# Designing an antibody Fv against an Ignavibacteriota Smr domain-containing protein

A glutamate sits amid the binding site on this Smr domain-containing protein, on a helix that mixes acidic and hydrophobic side chains. Every structure and binding outcome described here is computed, not measured.

Target sequence: MHNYIYTLDIAHPPVSSDEAEVIMQVEVRKIRNSSSLRVLKIIHGYGSGGRGGTLKTTIRNWLFENRSSFRCMIDGEQANIYNEDIQQMLRECGHNADTDLRSPNRGITIVWVK

Starting Fv: VH: QVQLQQSGPELVRPGASVKMSCKASGYTLIYFFRHWVKQRPGQALEWIGMILPAYDESTLNQKFRGKATLNVDKSSNTAYMQLSSLTSEDSAVYYCARLPDWDDYWGQGTTLTVSS VL: DIQMTQSPASLSASVGETVTITCRASENIDDKLTWYQQKQGKSPQLLVYNADNLAEGVPSRFSGSGSGTQFSLKINSLQPEDFGGYFCQHHHSLPYTFGGGTKLEVK

Predicted complex (target, then binder):
Amino acid sequence: MHNYIYTLDIAHPPVSSDEAEVIMQVEVRKIRNSSSLRVLKIIHGYGSGGRGGTLKTTIRNWLFENRSSFRCMIDGEQANIYNEDIQQMLRECGHNADTDLRSPNRGITIVWVK
Amino acid sequence: QVQLQQSGPELVRPGASVKMSCKASGYTLIYFFRHWVKQRPGQALEWIGMILPAYDESTLNQKFRGKATLNVDKSSNTAYMQLSSLTSEDSAVYYCARLPDWDDYWGQGTTLTVSS
Amino acid sequence: DIQMTQSPASLSASVGETVTITCRASENIDDKLTWYQQKQGKSPQLLVYNADNLAEGVPSRFSGSGSGTQFSLKINSLQPEDFGGYFCQHHHSLPYTFGGGTKLEVK
């Protein structure tokens, strides 16, 4: 049983907006070309006590602008077992033990690439 | 605490090459651009380029294509810049830096003197 | 390349005076303008980012303003430690470019 979710932490410490754009472009492409990975989980933070809020906005805006490059994006705030996109992802990609699929987390974004 | 430690001063002859280093300490910076900047006395600073260590991906200012080469050793958290075909115009202080929007981290600078 | 025109190139002032330094971009850079201070023989230090945000630890007597192509750095009530070099930089697009600098000298 393979883990098809790649977790990318760019919040600790936070990257700049310019760094984030390059990282997103490369990491989405890596998953698209991977034989085993299908989902990118991005840890970007949400601004409490730092710059995470600016990074969150940058990441989600980039993903929206580039949404033709993947199947969908799921805001971490909307992640739970009743989320329709998560349910479809689990049907197509298989079961996954990652707790962020079951519990809302406003510091992440889940990208179902393929 | 991010600190950028640059290699020491260099005195070289015209036509030679030189390789400078920029070691980061504190925490791993593979997702942070390492920028390189040239400063000559009495002149504006010039951006040479940047490298993103995680992907070994560099971008150079077109003015420095063929002059500068940027590399990284991820295992030692060290960025390198090589300057080739040196002339007196290359005599300068060279900085490495991390330049996120809200902050800045600069090395102490490496002085290069190209003299016959 | 976007050219940054900084003025004045040098400026003499006394402690307690208020001074203003300007940068003009050759094309729109939105708010992507950074101001640095540099003392003789030292690395640059960030003062203002994205036109009008003070960096952590920078005294409130410094302020930045502007957008588009016209930008200013204002220093109210100069202190002895404020004399030195100042320059702007844009990060709107590559390559990054810098203003020619301003040398602020005690009168």

Numbering is sequential along each chain. Binder residues are marked heavy or light, and each round mutates the template, the best design so far.

## 1. Light Lys32Glu

For predicted binding, light Lys32Glu is inconsequential, and the template stays. The CDR-L1 lysine has no stable partner, and the glutamate only grazes target Thr54. The pose shifts, gaining some heavy-chain contacts and losing others.

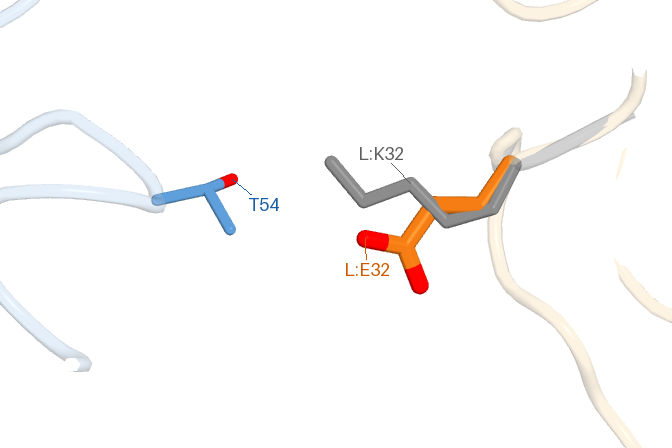
Light Lys32Glu near target Thr54, with the old binder overlaid on the new pose (old side chain gray, new orange, target blue). Each close-up shows one of several predicted models, with close polar atoms joined by dashes; the description keeps to bonds found in a majority of the models.

## 2. Heavy Tyr27Val, Phe33Arg, Asp101Tyr

Predicted binding after these mutations is far weaker, with no reliable pose. In the template, heavy Tyr27 rests on target Pro13, and heavy Phe33 covers target Asp18, Glu19 and Val22. Arginine might suit those acids, but losing both rings plausibly costs more.

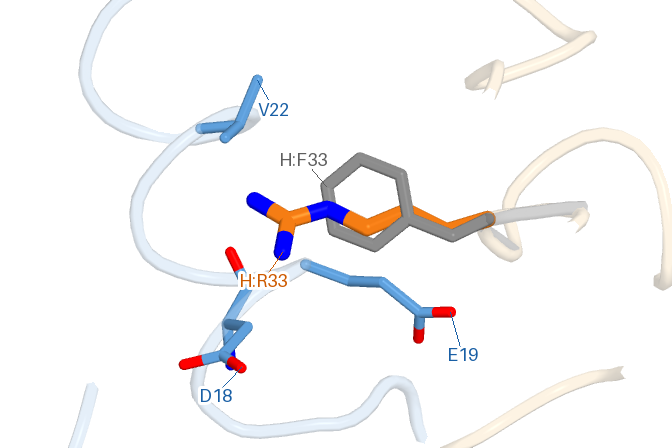
Heavy Phe33Arg overlaid on the earlier pose, with target Asp18, Glu19 and Val22.

## 3. Heavy Tyr31His, Leu52Asp, Asp101Ser

The complex bearing these mutations is likely much looser than the template's, and its geometry is uncertain. Heavy Tyr31 ordinarily lies against target Leu8 and Ile23, and heavy Leu52 against target Val22. More polar replacements may suit this hydrophobic surface poorly.

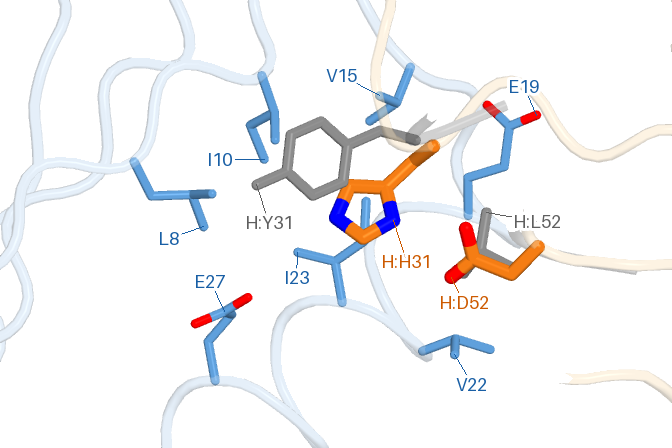
Heavy Tyr31His and Leu52Asp overlaid on the earlier pose, near target Leu8, Val22 and Ile23.

## 4. Heavy Tyr31Ser, Tyr55Lys, Pro100Trp

With these mutations applied, predicted binding is greatly reduced, and no convincing pose emerges. The template's heavy Tyr55 meets target Ile23, Val26 and Lys30 and hydrogen-bonds to target Glu27. Lysine offers that acid a complementary charge but no ring, though any of the mutations could be responsible.

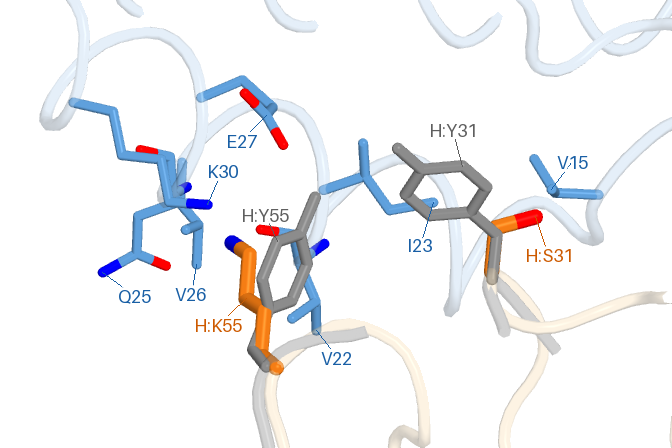
Heavy Tyr31Ser and Tyr55Lys overlaid on the earlier pose, near target Ile23, Val26 and Glu27.

## 5. Heavy Pro100Ser; light His91Ser, Tyr96Arg

This binder is a stronger predicted hit and becomes the template. Where light Tyr96 hydrogen-bonds to target Asp18, arginine forms a salt bridge and also bonds to target Ser16. Heavy Pro100 only skims target Ser16, whereas serine hydrogen-bonds to target Glu19, as does heavy His35 in the shifted pose. Light residue 91 stays marginal. Better pairing of the target's acids probably explains the joint gain.

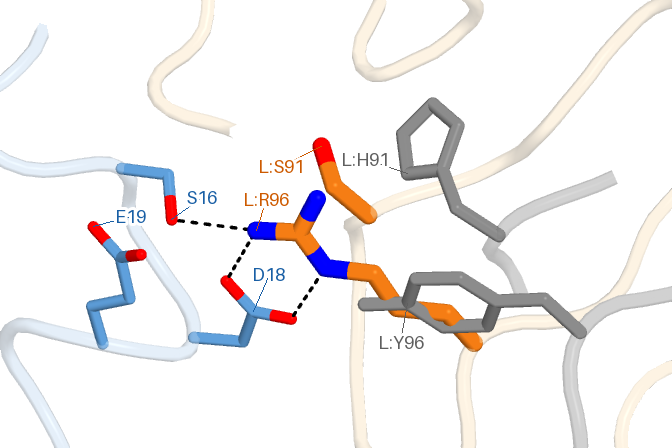
Light Tyr96Arg and His91Ser with target Ser16, Asp18 and Glu19.

## 6. Heavy Tyr31Trp, Arg98Ser; light Arg96Leu

For predicted binding, this set is very harmful, leaving no dependable pose. Heavy Tyr31 and Arg98 contribute little contact in this template, so suspicion falls on light Leu96, which cannot keep the salt bridge to target Asp18.

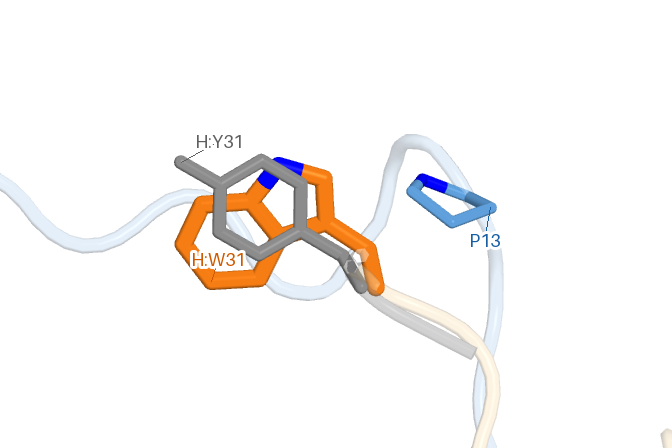
Heavy Tyr31Trp overlaid on the earlier pose, near target Pro13.

## 7. Heavy Leu29Ile

Computed binding after heavy Leu29Ile is about the same, so leucine stays. Both isomers rest against target Pro13, which appears indifferent to their branching.

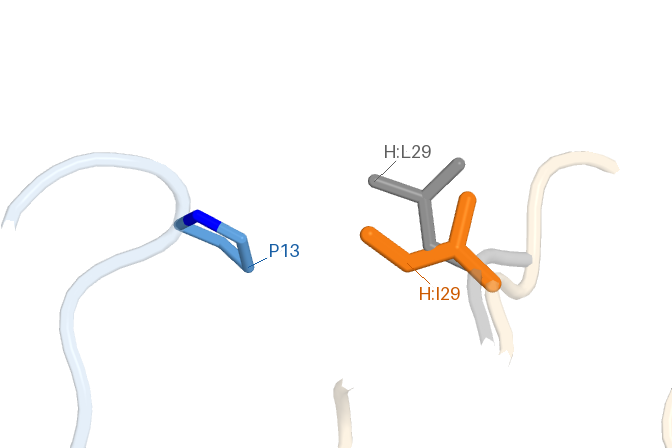
Heavy Leu29Ile beside target Pro13.

## 8. Heavy Phe32Arg, Phe33Leu; light Ser91Asp

This variant's complex is likely looser than the template's. Heavy residue 32 trades packing against target Pro13 for a salt bridge to target Glu19, and heavy Leu33 still reaches target Val22 but not Ile23. Light Asp91 puts negative charge beside target Asp18, and the shifted pose separates heavy His35 from target Glu19. These costs may outweigh the new charge pairing.

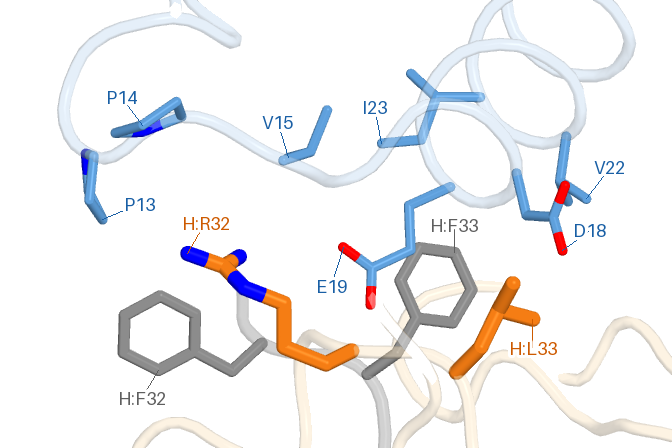
Heavy Phe33Leu and Phe32Arg near target Pro13, Glu19, Val22 and Ile23.

## 9. Heavy Trp102Pro

With heavy Trp102Pro applied, predicted binding is enhanced, and the mutation joins the template. The tryptophan leans on target Pro14 and Arg51, while proline makes no lasting contact, so contacts do not explain the gain. Proline may favor a useful CDR-H3 shape.

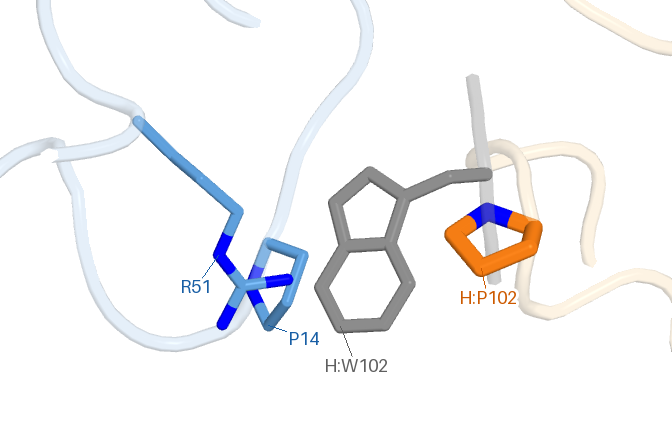
Heavy Trp102Pro with target Pro14 and Arg51.

## 10. Heavy Tyr55Ile, Glu57Arg; light Ser91Phe

This binder is a far weaker predicted hit than the template and cannot be placed reliably. Isoleucine lacks the hydroxyl that links heavy Tyr55 to target Glu27. Reversing heavy Glu57's charge would also turn a salt bridge with target Arg29 into repulsion.

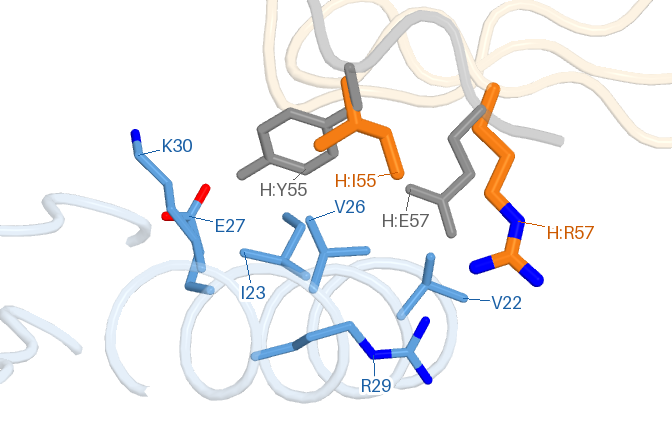
Heavy Tyr55Ile and Glu57Arg near target Val26, Glu27 and Arg29.

## 11. Heavy Phe33Ile, Thr59Ser, Asp103Tyr

For modelled binding, these mutations are harmful. Heavy Phe33 spans target Glu19, Val22 and Ile23, whereas isoleucine reaches only the glutamate. Heavy Tyr103 gains packing against target Pro14, apparently too little to compensate, and heavy residue 59 remains peripheral.

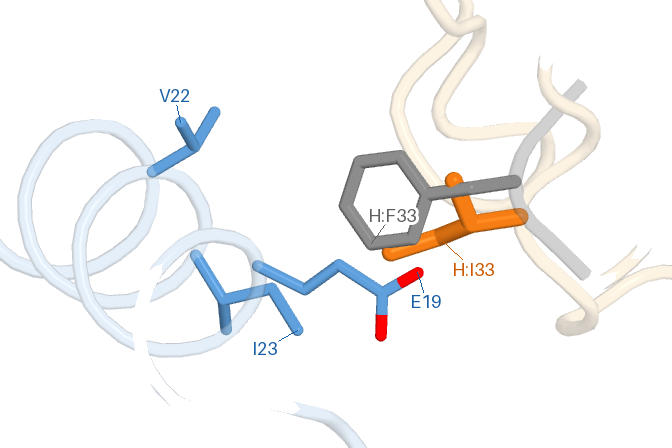
Heavy Phe33Ile with target Glu19, Val22 and Ile23.

## 12. Heavy Ile30Lys; light Lys32Glu, Leu94Ala

Predicted binding after these mutations is stronger, and all enter the template. Heavy Lys30 replaces an unengaged isoleucine, hydrogen-bonding to target Tyr6 and pairing with target Glu27, despite the like charge of target Lys30 nearby. Heavy Tyr31 also engages target Leu8, Ile23 and Glu27.

Light Lys32 only brushes target Ser17 and Thr54. Glutamate settles against both, hydrogen-bonds to the serine and forms a salt bridge with target Arg51. Light Ala94 largely withdraws from target Asp18. Since light Lys32Glu alone is neutral in round 1, any benefit from it probably depends on the surrounding mutations.

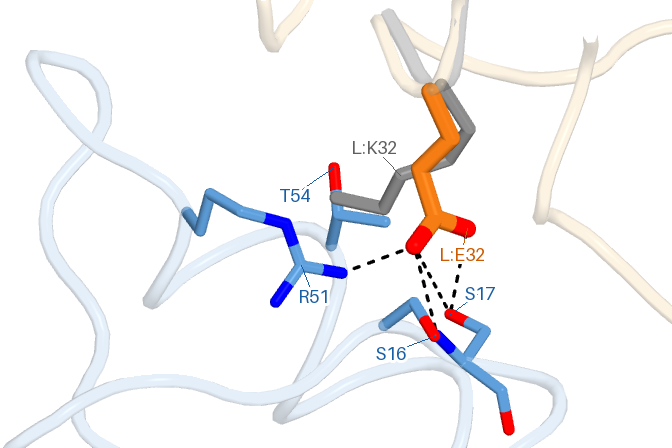
Light Lys32Glu near target Ser17, Arg51 and Thr54, with the old binder overlaid on the new pose.

## 13. Heavy Tyr31Val, Phe33Met; light Asp31Glu

The complex with these mutations is likely looser than the template's. Heavy Val31 loses the tyrosine's hold on target Leu8, Ile23 and Glu27, heavy Met33 misses target Ile23, and heavy Lys30 loses its bonds. Light Glu31 preserves a hydrogen bond to target Thr54, which suggests the cost lies in the heavy chain.

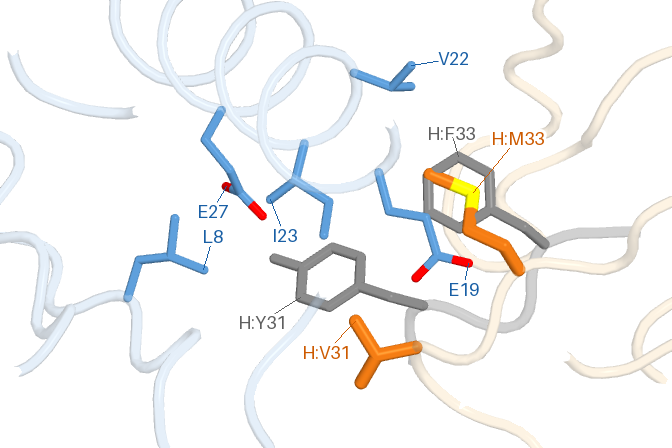
Heavy Phe33Met and Tyr31Val near target Leu8, Ile23 and Glu27.

## 14. Heavy Phe32Ala

With heavy Phe32Ala applied, binding is predicted to be maintained, and the template is unchanged. Neither side chain consistently touches the target, and losing the bond between heavy Ser100 and target Glu19 seems tolerable.

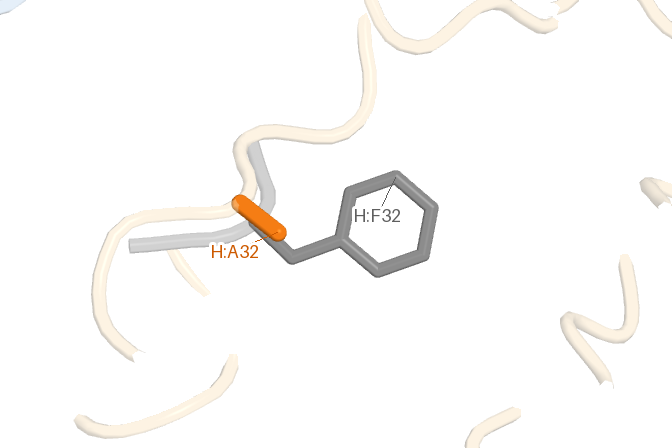
Heavy Phe32Ala, with no target residue near enough to draw.

## 15. Heavy Phe33Ala, Leu99Gln; light Ser91Asn

This binder is a much weaker predicted hit than the template. Heavy Ala33 falls short of target Val22 and Ile23, and heavy Lys30 and Tyr31 lose their bonds to target Glu27. Heavy residue 99 remains marginal, while light Asn91 keeps the backbone bond to target Asp18 and adds contact with target Ser16. The CDR-H1 losses are thus the likelier cause.

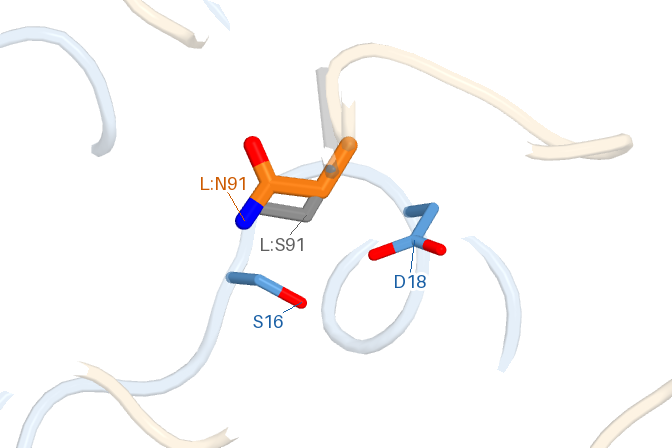
Light Ser91Asn with target Ser16 and Asp18.

## 16. Heavy Tyr55Arg; light Asn50Tyr, Arg96Ile

For predicted binding, this combination is severely harmful and yields no trustworthy pose. In the template, light Arg96 bridges target Asp18 and Glu19, which isoleucine cannot do. Bonds from light Asn50 to target Arg51 and from heavy Tyr55 to target Glu27 are also at risk, so the cause may be shared.

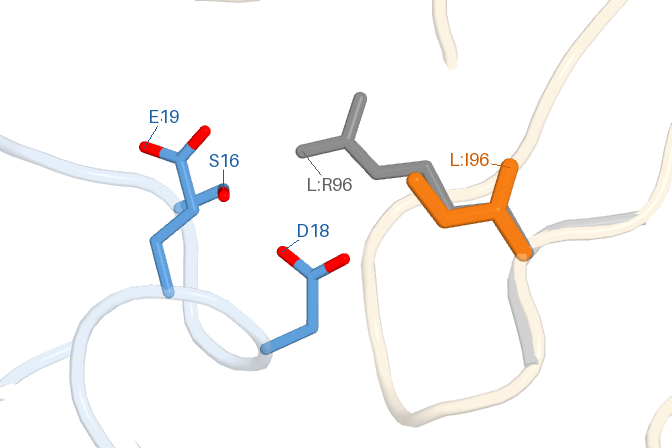
Light Arg96Ile overlaid on the earlier pose, with target Ser16, Asp18 and Glu19.

## 17. Heavy Leu29Pro

Expected binding after heavy Leu29Pro is about the same, and the mutation is not kept. Neither residue engages the target here. Light Asn50 loses its hydrogen bond to target Arg51 at no evident cost.

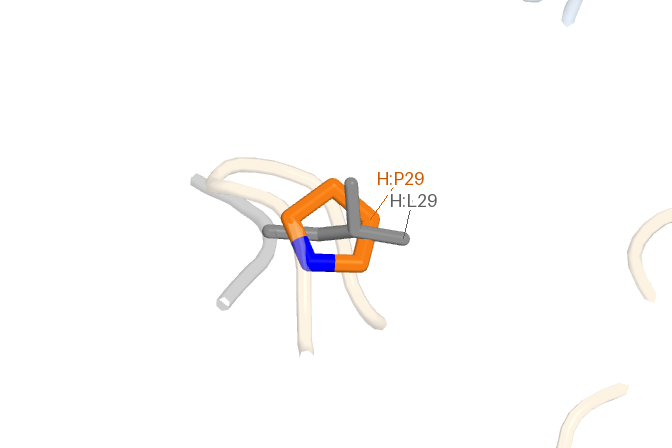
Heavy Leu29Pro, with no target residue within drawing range.

## The best design

The round 12 template is the best overall, with far better predicted binding than the start and a confidently modelled interface. It carries heavy Ile30Lys, Pro100Ser and Trp102Pro, and light Lys32Glu, His91Ser, Leu94Ala and Tyr96Arg.

Final Fv: VH: QVQLQQSGPELVRPGASVKMSCKASGYTLKYFFRHWVKQRPGQALEWIGMILPAYDESTLNQKFRGKATLNVDKSSNTAYMQLSSLTSEDSAVYYCARLSDPDDYWGQGTTLTVSS VL: DIQMTQSPASLSASVGETVTITCRASENIDDELTWYQQKQGKSPQLLVYNADNLAEGVPSRFSGSGSGTQFSLKINSLQPEDFGGYFCQHSHSAPRTFGGGTKLEVK

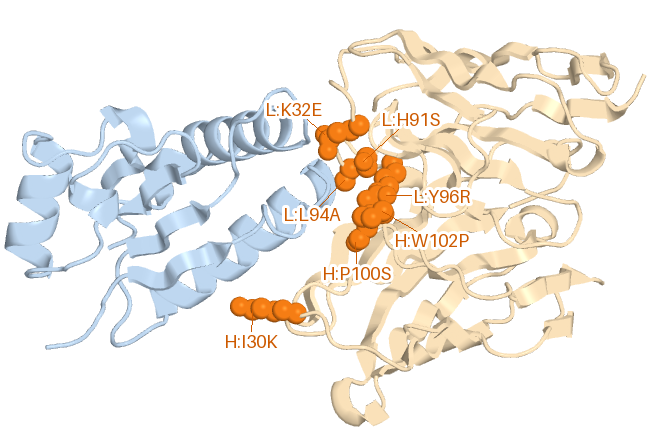
The final complex, with the target pale blue, the binder pale orange and mutated side chains as orange spheres.

## What the target wants

The predictions favor aromatic packing along the target helix: heavy Phe33 over target Glu19, Val22 and Ile23, with heavy Tyr31 and Tyr55 covering hydrophobic residues while bonding to target Glu27.

Around these rings they favor complementary charges: light Arg96 for target Asp18 and Glu19, heavy Lys30 for target Glu27, heavy Glu57 for target Arg29, and light Glu32 for target Arg51. Heavy His35 and Ser100 give target Glu19 polar partners. Most of these preferences are inferred from grouped mutations; only proline at heavy 102 shows a benefit in isolation.

Heavy positions 29 and 32 tolerate the single substitutions tried. The predictions disfavor sets that remove the rings at heavy 31, 33 or 55, replace light Arg96 with a hydrophobic residue, or put like charges beside target Asp18 or Arg29.